# Changing a minibinder against a Thermodesulfovibrio DUF4325 domain-containing protein

Target sequence: MKNKIRKILIREIVPYDFAGSRFTGEEVRNIMKEAFDKGESVILDFQGIEGITQSFGDEIVGIFTRIHGVEFVKNNIKLENANEKVKSILNWVIKYSKKIHNLSMENNNAVIIRPDIAFSQKISSSVSSSG

Starting binder, 86 residues: DEEEREEKLMEIFFAFIYYGIDFHDKEAVAEETDIEKLERKLSVLERLIKELEGFDQKDFIVKQLYQEALLGYGYIKERLEILKSQ

Here is the predicted structure of the unmutated complex.
Amino acid sequence: MKNKIRKILIREIVPYDFAGSRFTGEEVRNIMKEAFDKGESVILDFQGIEGITQSFGDEIVGIFTRIHGVEFVKNNIKLENANEKVKSILNWVIKYSKKIHNLSMENNNAVIIRPDIAFSQKISSSVSSSG
Amino acid sequence: DEEEREEKLMEIFFAFIYYGIDFHDKEAVAEETDIEKLERKLSVLERLIKELEGFDQKDFIVKQLYQEALLGYGYIKERLEILKSQ
């Protein structure tokens, strides 16, 4: 059986040279999920994309990393024509998502796709810890 | 110390994702009607902007987060003014 690969040209979904919308990121993620459900892997083609936001990056790689771990992303998502800015954002998204995935596996916590918690919590949250 | 700085920057990076700060999606902000939600995001952005000023603006990640925070702040403030004038 041939391995099927779904190629997604990001610029056909995002009408500008900057992918800054979580909404359009969710569109890409839904296509990727459909491909994964069929046993396909994905090539994300960034031709014509100058940059992306953190939120867009999270939709297309962060969520999958938190749910499935970094090895799934490495084996099932390939990038083409991504410039260094795009790669940098995606690397940061994967780095923090890997940390979250590992913590969820250690603590048997549900994987958090996109929590909406109260803004009263400190951002600098270097604190502690214990729960 | 450099490890602590990078860890802090990663927390800031994550905060953009965690609080749903999507400033390149101007239309999403323009359609938002929940004043409390917008005010919470504005408060978060004020803190993130201040924290990012303590980082080296030559770093691409710092530069992009800072620019995105400033844009988001402006969009949300404009939207709040519209909503509060109705």

The site included a largely hydrophobic helical face of the target (Ile89, Trp92, Val93, Tyr96), bordered by Lys95 and Lys99, and a polar patch around Gln54 and Ser55. The binder met it mainly with helices 1 and 4. All structures and binding outcomes here were computed, and none was measured in the lab.

## Variant 1: I17Q + H24N + R40E + K63R

Ile17 lay against the target's Gln54, Asp58 and Tyr96, His24 against its Phe18, Gly20 and Thr53, and Arg40 against its Phe119. Lys63 had no stable contact. The variant ranked lower than the start. Gln17 hydrogen-bonded to the target's Gln54 but left Tyr96, and the shifted binder lost packing on Trp92, which may have outweighed the new bond.

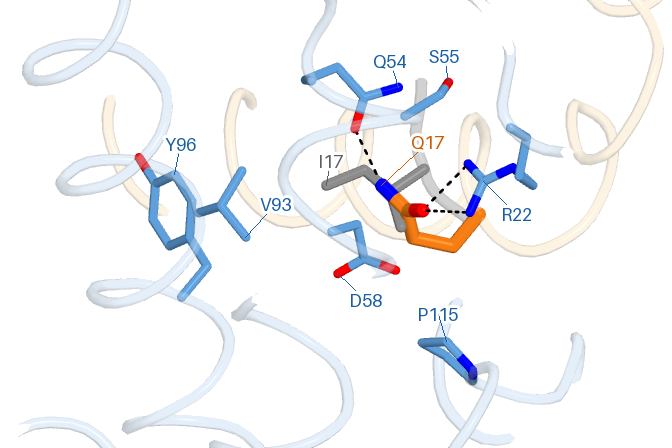
I17Q near the target's Gln54, Asp58 and Tyr96, with the old side chain gray, the new one orange and target residues blue. Throughout, dashed lines are the polar contacts of just the one model drawn; only those that persist from model to model count as bonds in the text.

## Variant 2: E11R + F13V + D22N

Phe13 nestled among the target's Gln54, Ile89, Trp92, Val93 and Tyr96, Asp22 hydrogen-bonded to its Ser55, and Glu11 had no regular partner. Predicted affinity fell sharply, and no reliable complex emerged. Valine was plausibly too small to replace the ring.

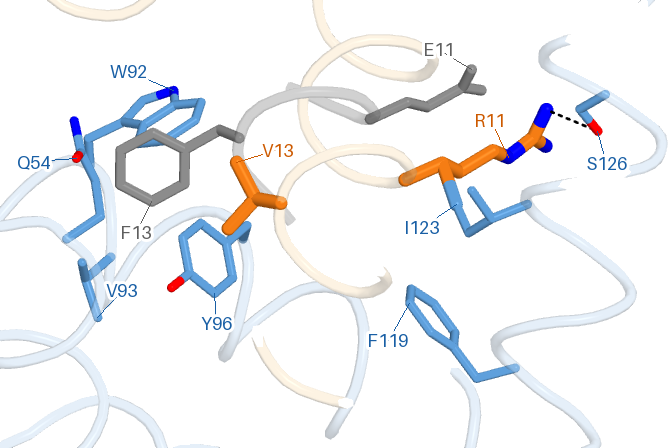
F13V and E11R with the target's Trp92, Tyr96 and Phe119.

## Variant 3: Y19V + H24L

Tyr19 rested on the target's Phe119, and His24 on its Phe18, Gly20 and Thr53. This pair came out far behind in the prediction. Neither replacement held a contact, and the binder moved, breaking the hydrogen bond from its Gln64 to the target's Gln54. The two rings may have steadied the starting pose.

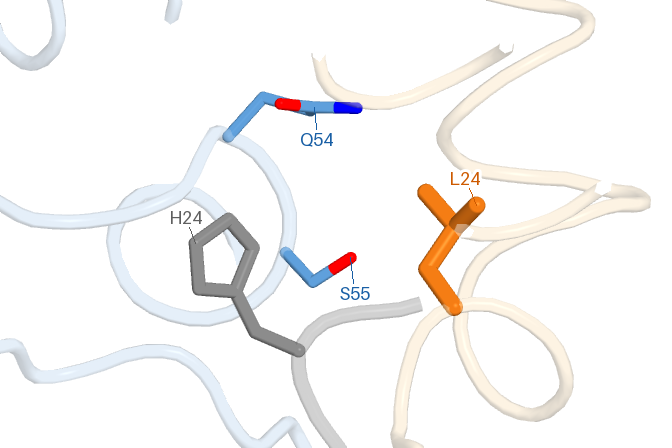
H24L with the target's Gln54 and Ser55, the old binder overlaid on the new pose.

## Variant 4: Y18F + R47S + L48M + E51M

Tyr18 grazed the target's Pro115, while the other three, in helix 3, had no lasting contacts. These changes were expected to hurt. The binder's Phe18 reached the target's Tyr96 and Ser47 its Val127, but Phe13 and Ile17 both lost Tyr96, apparently a poor trade.

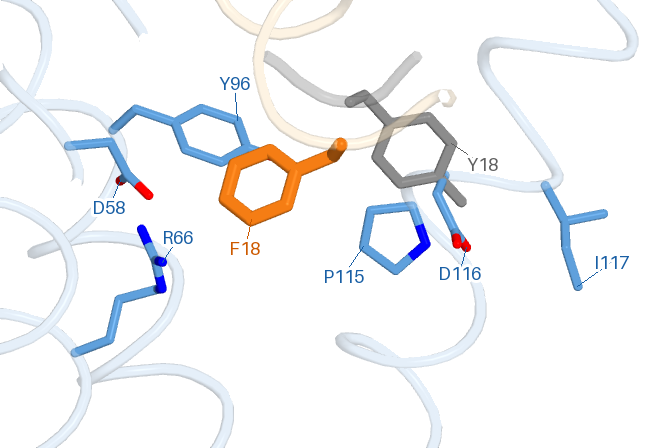
Y18F near the target's Tyr96 and Pro115.

## Variant 5: M10A + R40K + K41N

Met10 spanned the target's Trp92, Lys95 and Tyr96, and Arg40 and Lys41 leaned on its Phe119. Predicted affinity fell. Ala10 reached only Tyr96, and positions 40 and 41 let go of Phe119. A lone methyl group probably covered too little of the aromatic face.

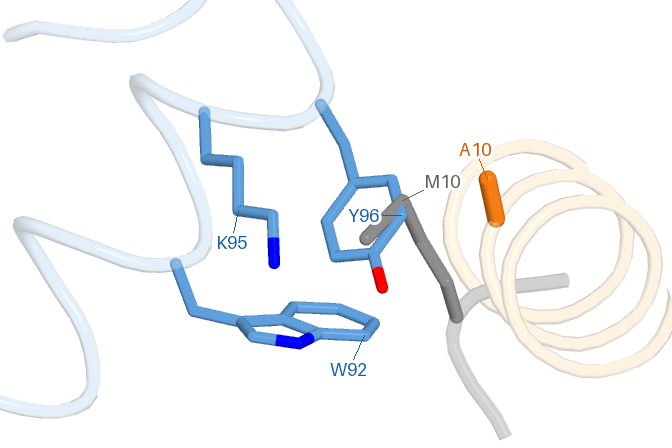
M10A beside the target's Trp92, Lys95 and Tyr96.

## Variant 6: F13M + R40I + E51F

Phe13 sat in the target's hydrophobic patch, Arg40 touched its Phe119, and Glu51 made no steady contact. The variant ranked far lower. Phe51 found the target's Phe119 in a shifted pose, but Met13 missed Ile89 and Val93. A flexible chain may fill this spot less well than a flat ring.

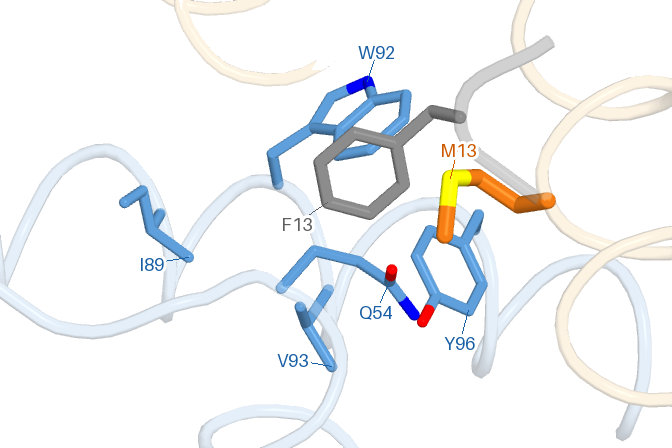
F13M among the target's Ile89, Trp92, Val93 and Tyr96.

## Variant 7: L48G + I61K

Ile61 fitted against the target's Ser88, Ile89 and Trp92, while Leu48 had no target partner. Together the changes were expected to reduce affinity greatly. Lys61 still touched Ile89 and Trp92 and gained a backbone hydrogen bond to Gln54, but the binder shifted and its Phe13 lost Ile89 and Val93. Charge in a greasy spot could explain this, as could glycine weakening helix 3.

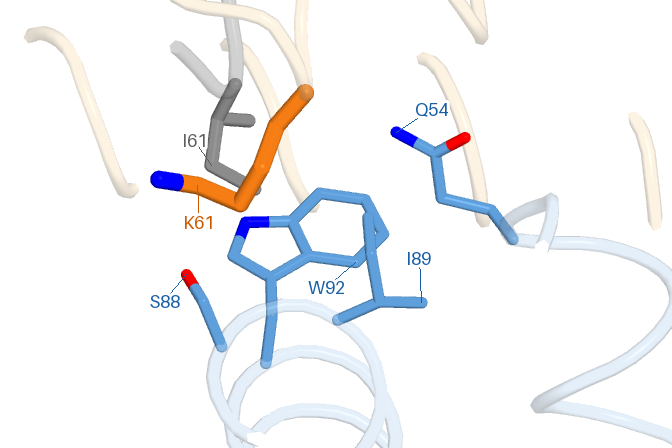
I61K with the target's Gln54, Ile89 and Trp92.

## Variant 8: E11L + I61W

Glu11 had no steady contact, and Ile61 adjoined the target's Ser88, Ile89 and Trp92. The prediction put this variant far behind, without a trustworthy pose. Tryptophan may have been too bulky for the space.

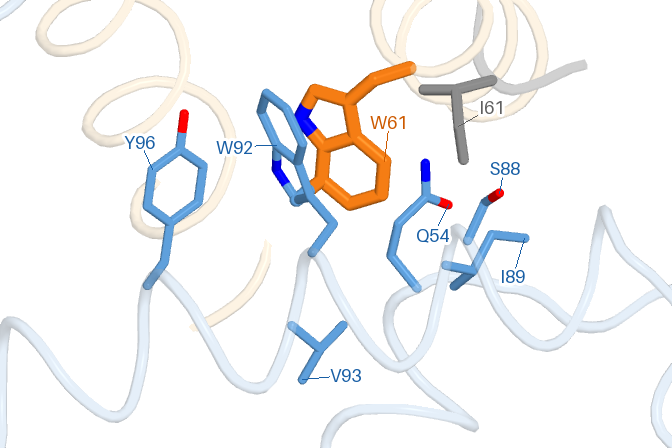
I61W near the target's Ser88, Ile89 and Trp92.

## Variant 9: M10F + I21S + F60Y + Q64N

Met10 covered the target's Trp92, Lys95 and Tyr96, Ile21 brushed its Ser55, and Phe60 met its Lys85, Ser88 and Ile89. Gln64 hydrogen-bonded to the target's Gln54 and Ile52 backbone. Predicted affinity rose, making this the best design so far.

Phe10 kept methionine's partners, Tyr60 kept Lys85 and Ile89, and Asn64 kept both bonds. As the pose shifted, the backbone of the binder's Ile61 bonded to the target's Gln54. A ring among aromatics and a shorter amide may have seated the binder more closely, though no change was isolated.

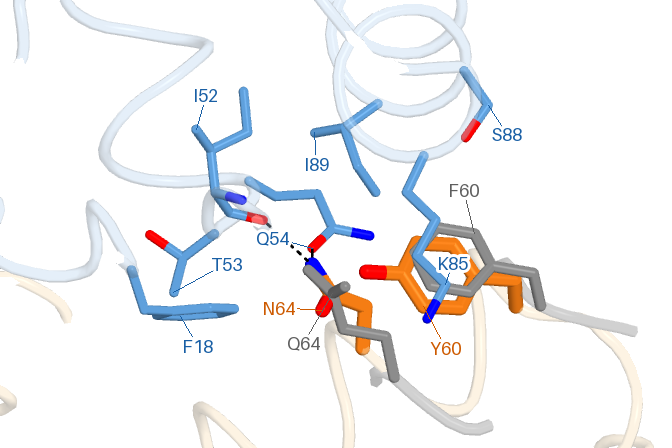
Q64N and F60Y with the target's Ile52, Gln54, Lys85 and Ile89.

## Variant 10: E7R + S21D + I61V

Glu7 formed a salt bridge with the target's Lys99, the binder's Ser21 skimmed Arg22 and Ser55, and Ile61 contacted Gln54, Ser88, Ile89 and Trp92. This set ranked far below variant 9 and gave no dependable pose. Arginine probably repelled Lys99, and valine offered less packing surface.

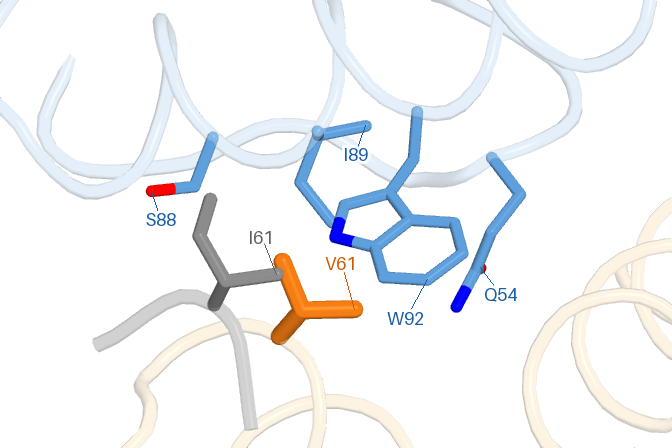
I61V beside the target's Ile89 and Trp92.

## Variant 11: E6K + D22E

Glu6 paired with the target's Lys95, and the binder's Asp22 just reached the target's Arg22. Predicted affinity dropped steeply, leaving no credible complex. Turning a salt bridge into two facing lysines seemed the likelier cause.

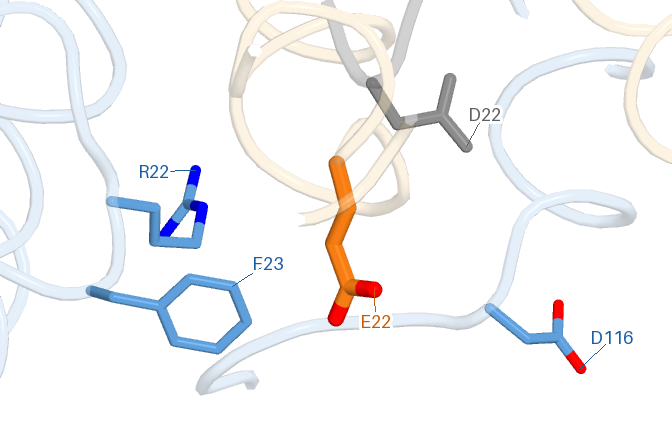
D22E near the target's Arg22, Phe23 and Asp116.

## Variant 12: Y18Q + H24N + L71T

Tyr18 lay on the target's Pro115, His24 now only brushed its Ser55, and Leu71 had no stable contact. The variant came out ahead of variant 9 in the prediction and became the best design so far. Gln18 hydrogen-bonded to the backbone of the target's Asp116 and touched Phe119, so an amide may have suited this loop. Asn24 made only glancing contacts and had also appeared in lower-ranked variant 1, leaving its role unclear.

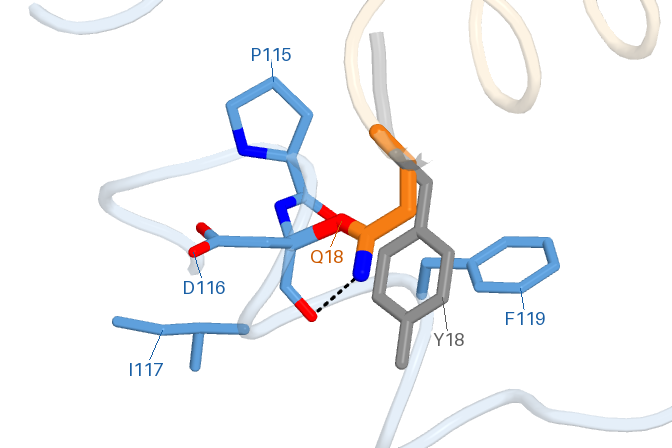
Y18Q with the target's Pro115, Asp116 and Phe119, the old binder overlaid on the new pose.

## Variant 13: K37I + V44I

Neither of these helix 3 residues touched the target consistently. The changes were expected to hurt badly relative to variant 12, and the binder could not be placed reliably. The contacts offered no explanation.

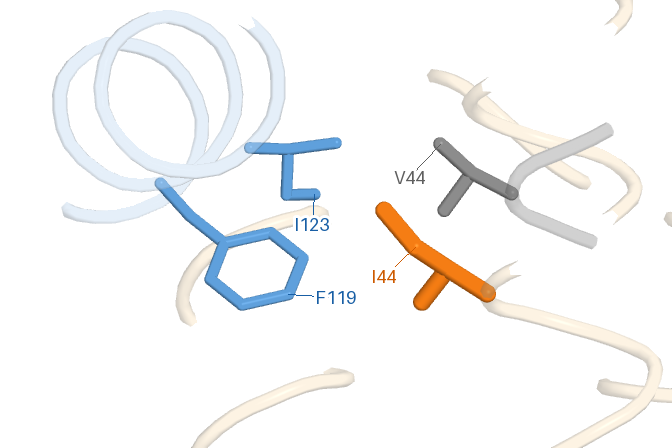
V44I with the target's Phe119 and Ile123.

## Variant 14: A28Q + K37I

Ala28, in helix 2, sat against the target's Phe23, while Lys37 had no regular partner. The variant ranked far lower, with no convincing pose. Glutamine might have crowded Phe23, but K37I, shared with variant 13, was also suspect.

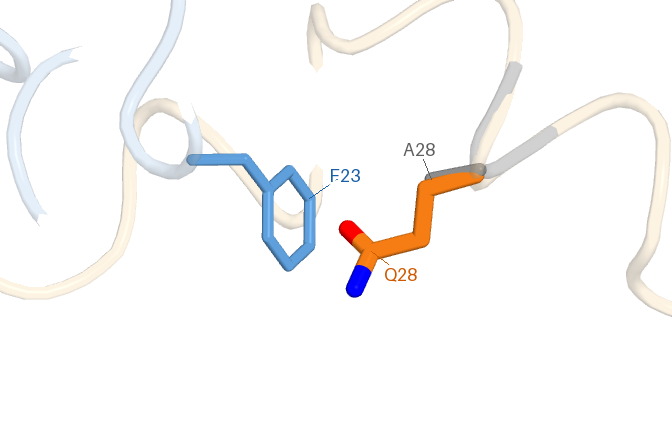
A28Q near the target's Phe23, the variant overlaid on the earlier design's pose.

## Variant 15: F10E + Q18F + S21I + Y60F

Phe10 lay across the target's Trp92, Lys95, Tyr96 and Lys99, and Gln18 bonded to its Asp116 backbone. The binder's Ser21 grazed Arg22 and Ser55, and Tyr60 met Lys85 and Ile89. Predicted affinity fell a long way, and the pose became uncertain. Glutamate probably suited the aromatic face poorly despite the nearby lysines, and the binder's Phe18 could not make glutamine's side-chain hydrogen bonds.

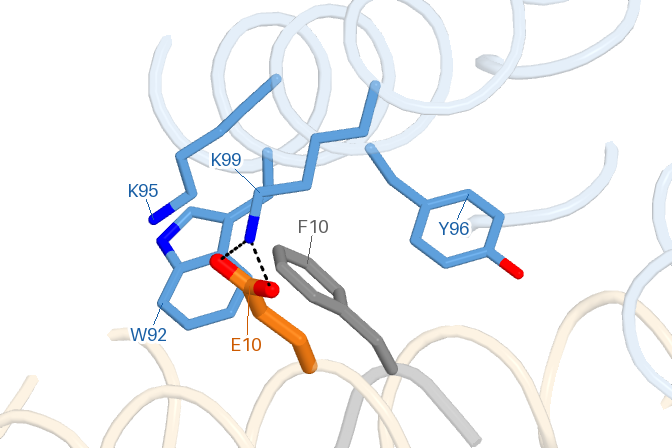
F10E with the target's Trp92, Lys95, Tyr96 and Lys99.

## Variant 16: F14D + R40E

Phe14 touched the target's Tyr96, Pro115, Ala118 and Phe119, while Arg40 no longer had a steady contact. The pair was expected to enhance affinity and replaced variant 12 as the best design so far. Asp14 hydrogen-bonded to the target's Tyr96, and a shift brought the binder's Ile17 onto that ring and Glu68 against the target's Ser55. Glu40 had no stable partner, so the new bond was the more visible explanation, though added negative charge might also have suited this lysine-rich target.

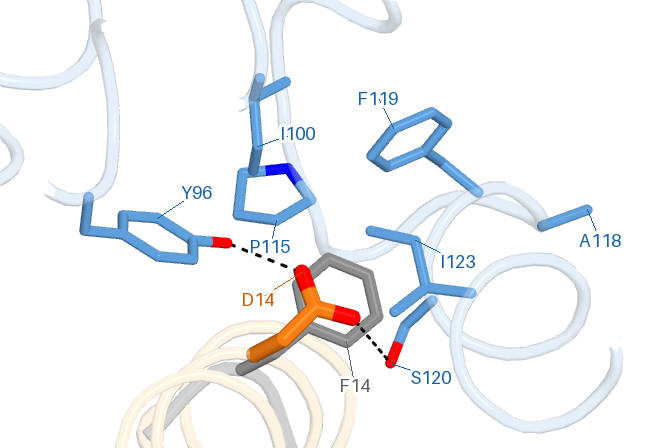
F14D near the target's Tyr96, Pro115 and Phe119.

## Variant 17: L9D + N24D + T33N + G72T

Leu9 rested on the target's Trp92, Asn24 skimmed its Gly20 and Ser55, and Thr33 and Gly72 had no lasting contacts. This variant finished far behind variant 16 in the prediction, without a reliable pose. Putting a carboxylate against the tryptophan ring was one likely cost.

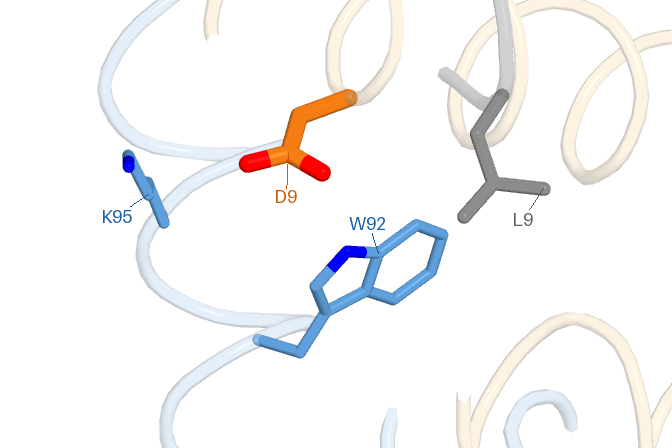
L9D near the target's Trp92 and Lys95, the variant overlaid on the earlier design's pose.

## Variant 18: F13L + E27F + L65I + E68Q

Phe13 contacted the target's Gln54, Asp58, Trp92 and Tyr96, and Leu65 its Gln54. Glu68 hydrogen-bonded to the target's Ser55 side chain and Gln54 and Ser55 backbone, while Glu27 had no steady partner. The variant ranked far lower. In a shifted pose, Leu13 lost Asp58, Ile65 scarcely reached Gln54, and Gln68 bonded only to Gln54. Both packing and hydrogen bonding appeared to suffer.

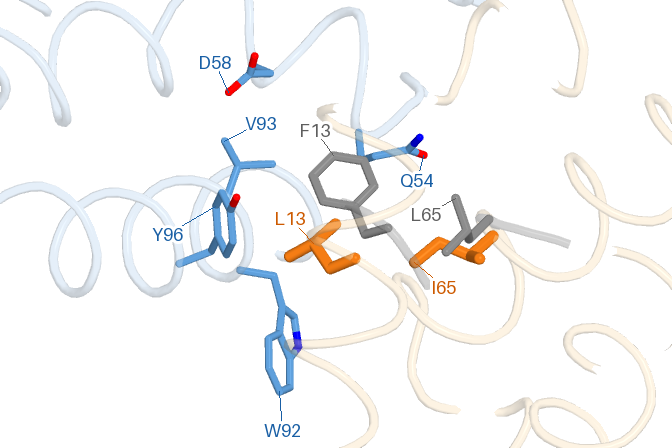
F13L and L65I with the target's Gln54, Asp58, Trp92 and Tyr96.

## The best design

Variant 16, which carried the changes from variants 9 and 12, was best overall. It ranked far higher than the start, with a confidently predicted interface.

Final sequence: DEEEREEKLFEIFDAFIQYGSDFNDKEAVAEETDIEKLEEKLSVLERLIKELEGFDQKDYIVKNLYQEALTGYGYIKERLEILKSQ

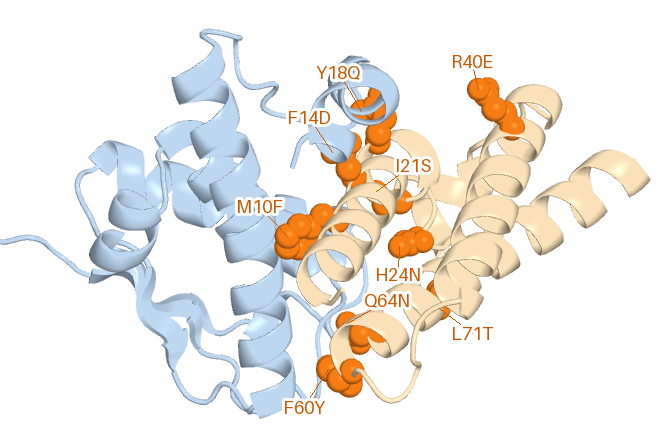
The final complex, with the target pale blue, the binder pale orange and side chains that differ from the start as orange spheres.

## What this target wants

The predictions favored hydrophobic cover for the target's Trp92 and Tyr96, supplied by the binder's Leu9, Phe10, Phe13 and Ile17, with Ile61 and Tyr60 over the target's Ile89. They also favored acidic residues at binder positions 6 and 7, facing the target's Lys95 and Lys99.

Polar side chains suited the neighboring sites. The binder's Asp14 bonded to the target's Tyr96, Asn64 to its Ile52 backbone and Gln54, and Glu68 to its Gln54 and Ser55, with Leu65 packed alongside. Asp25 bonded to the target's Ser21. Glutamine was favored at binder position 18, although it ended up resting on Pro115 without its earlier hydrogen bond.

The predictions argued against losing the ring at binder position 13, replacing Ile61 with lysine, tryptophan or valine, putting acids at 9 or 10, reversing the charge at 6 or 7, and introducing K37I. Every variant combined several changes, so these position-by-position preferences remain inferences.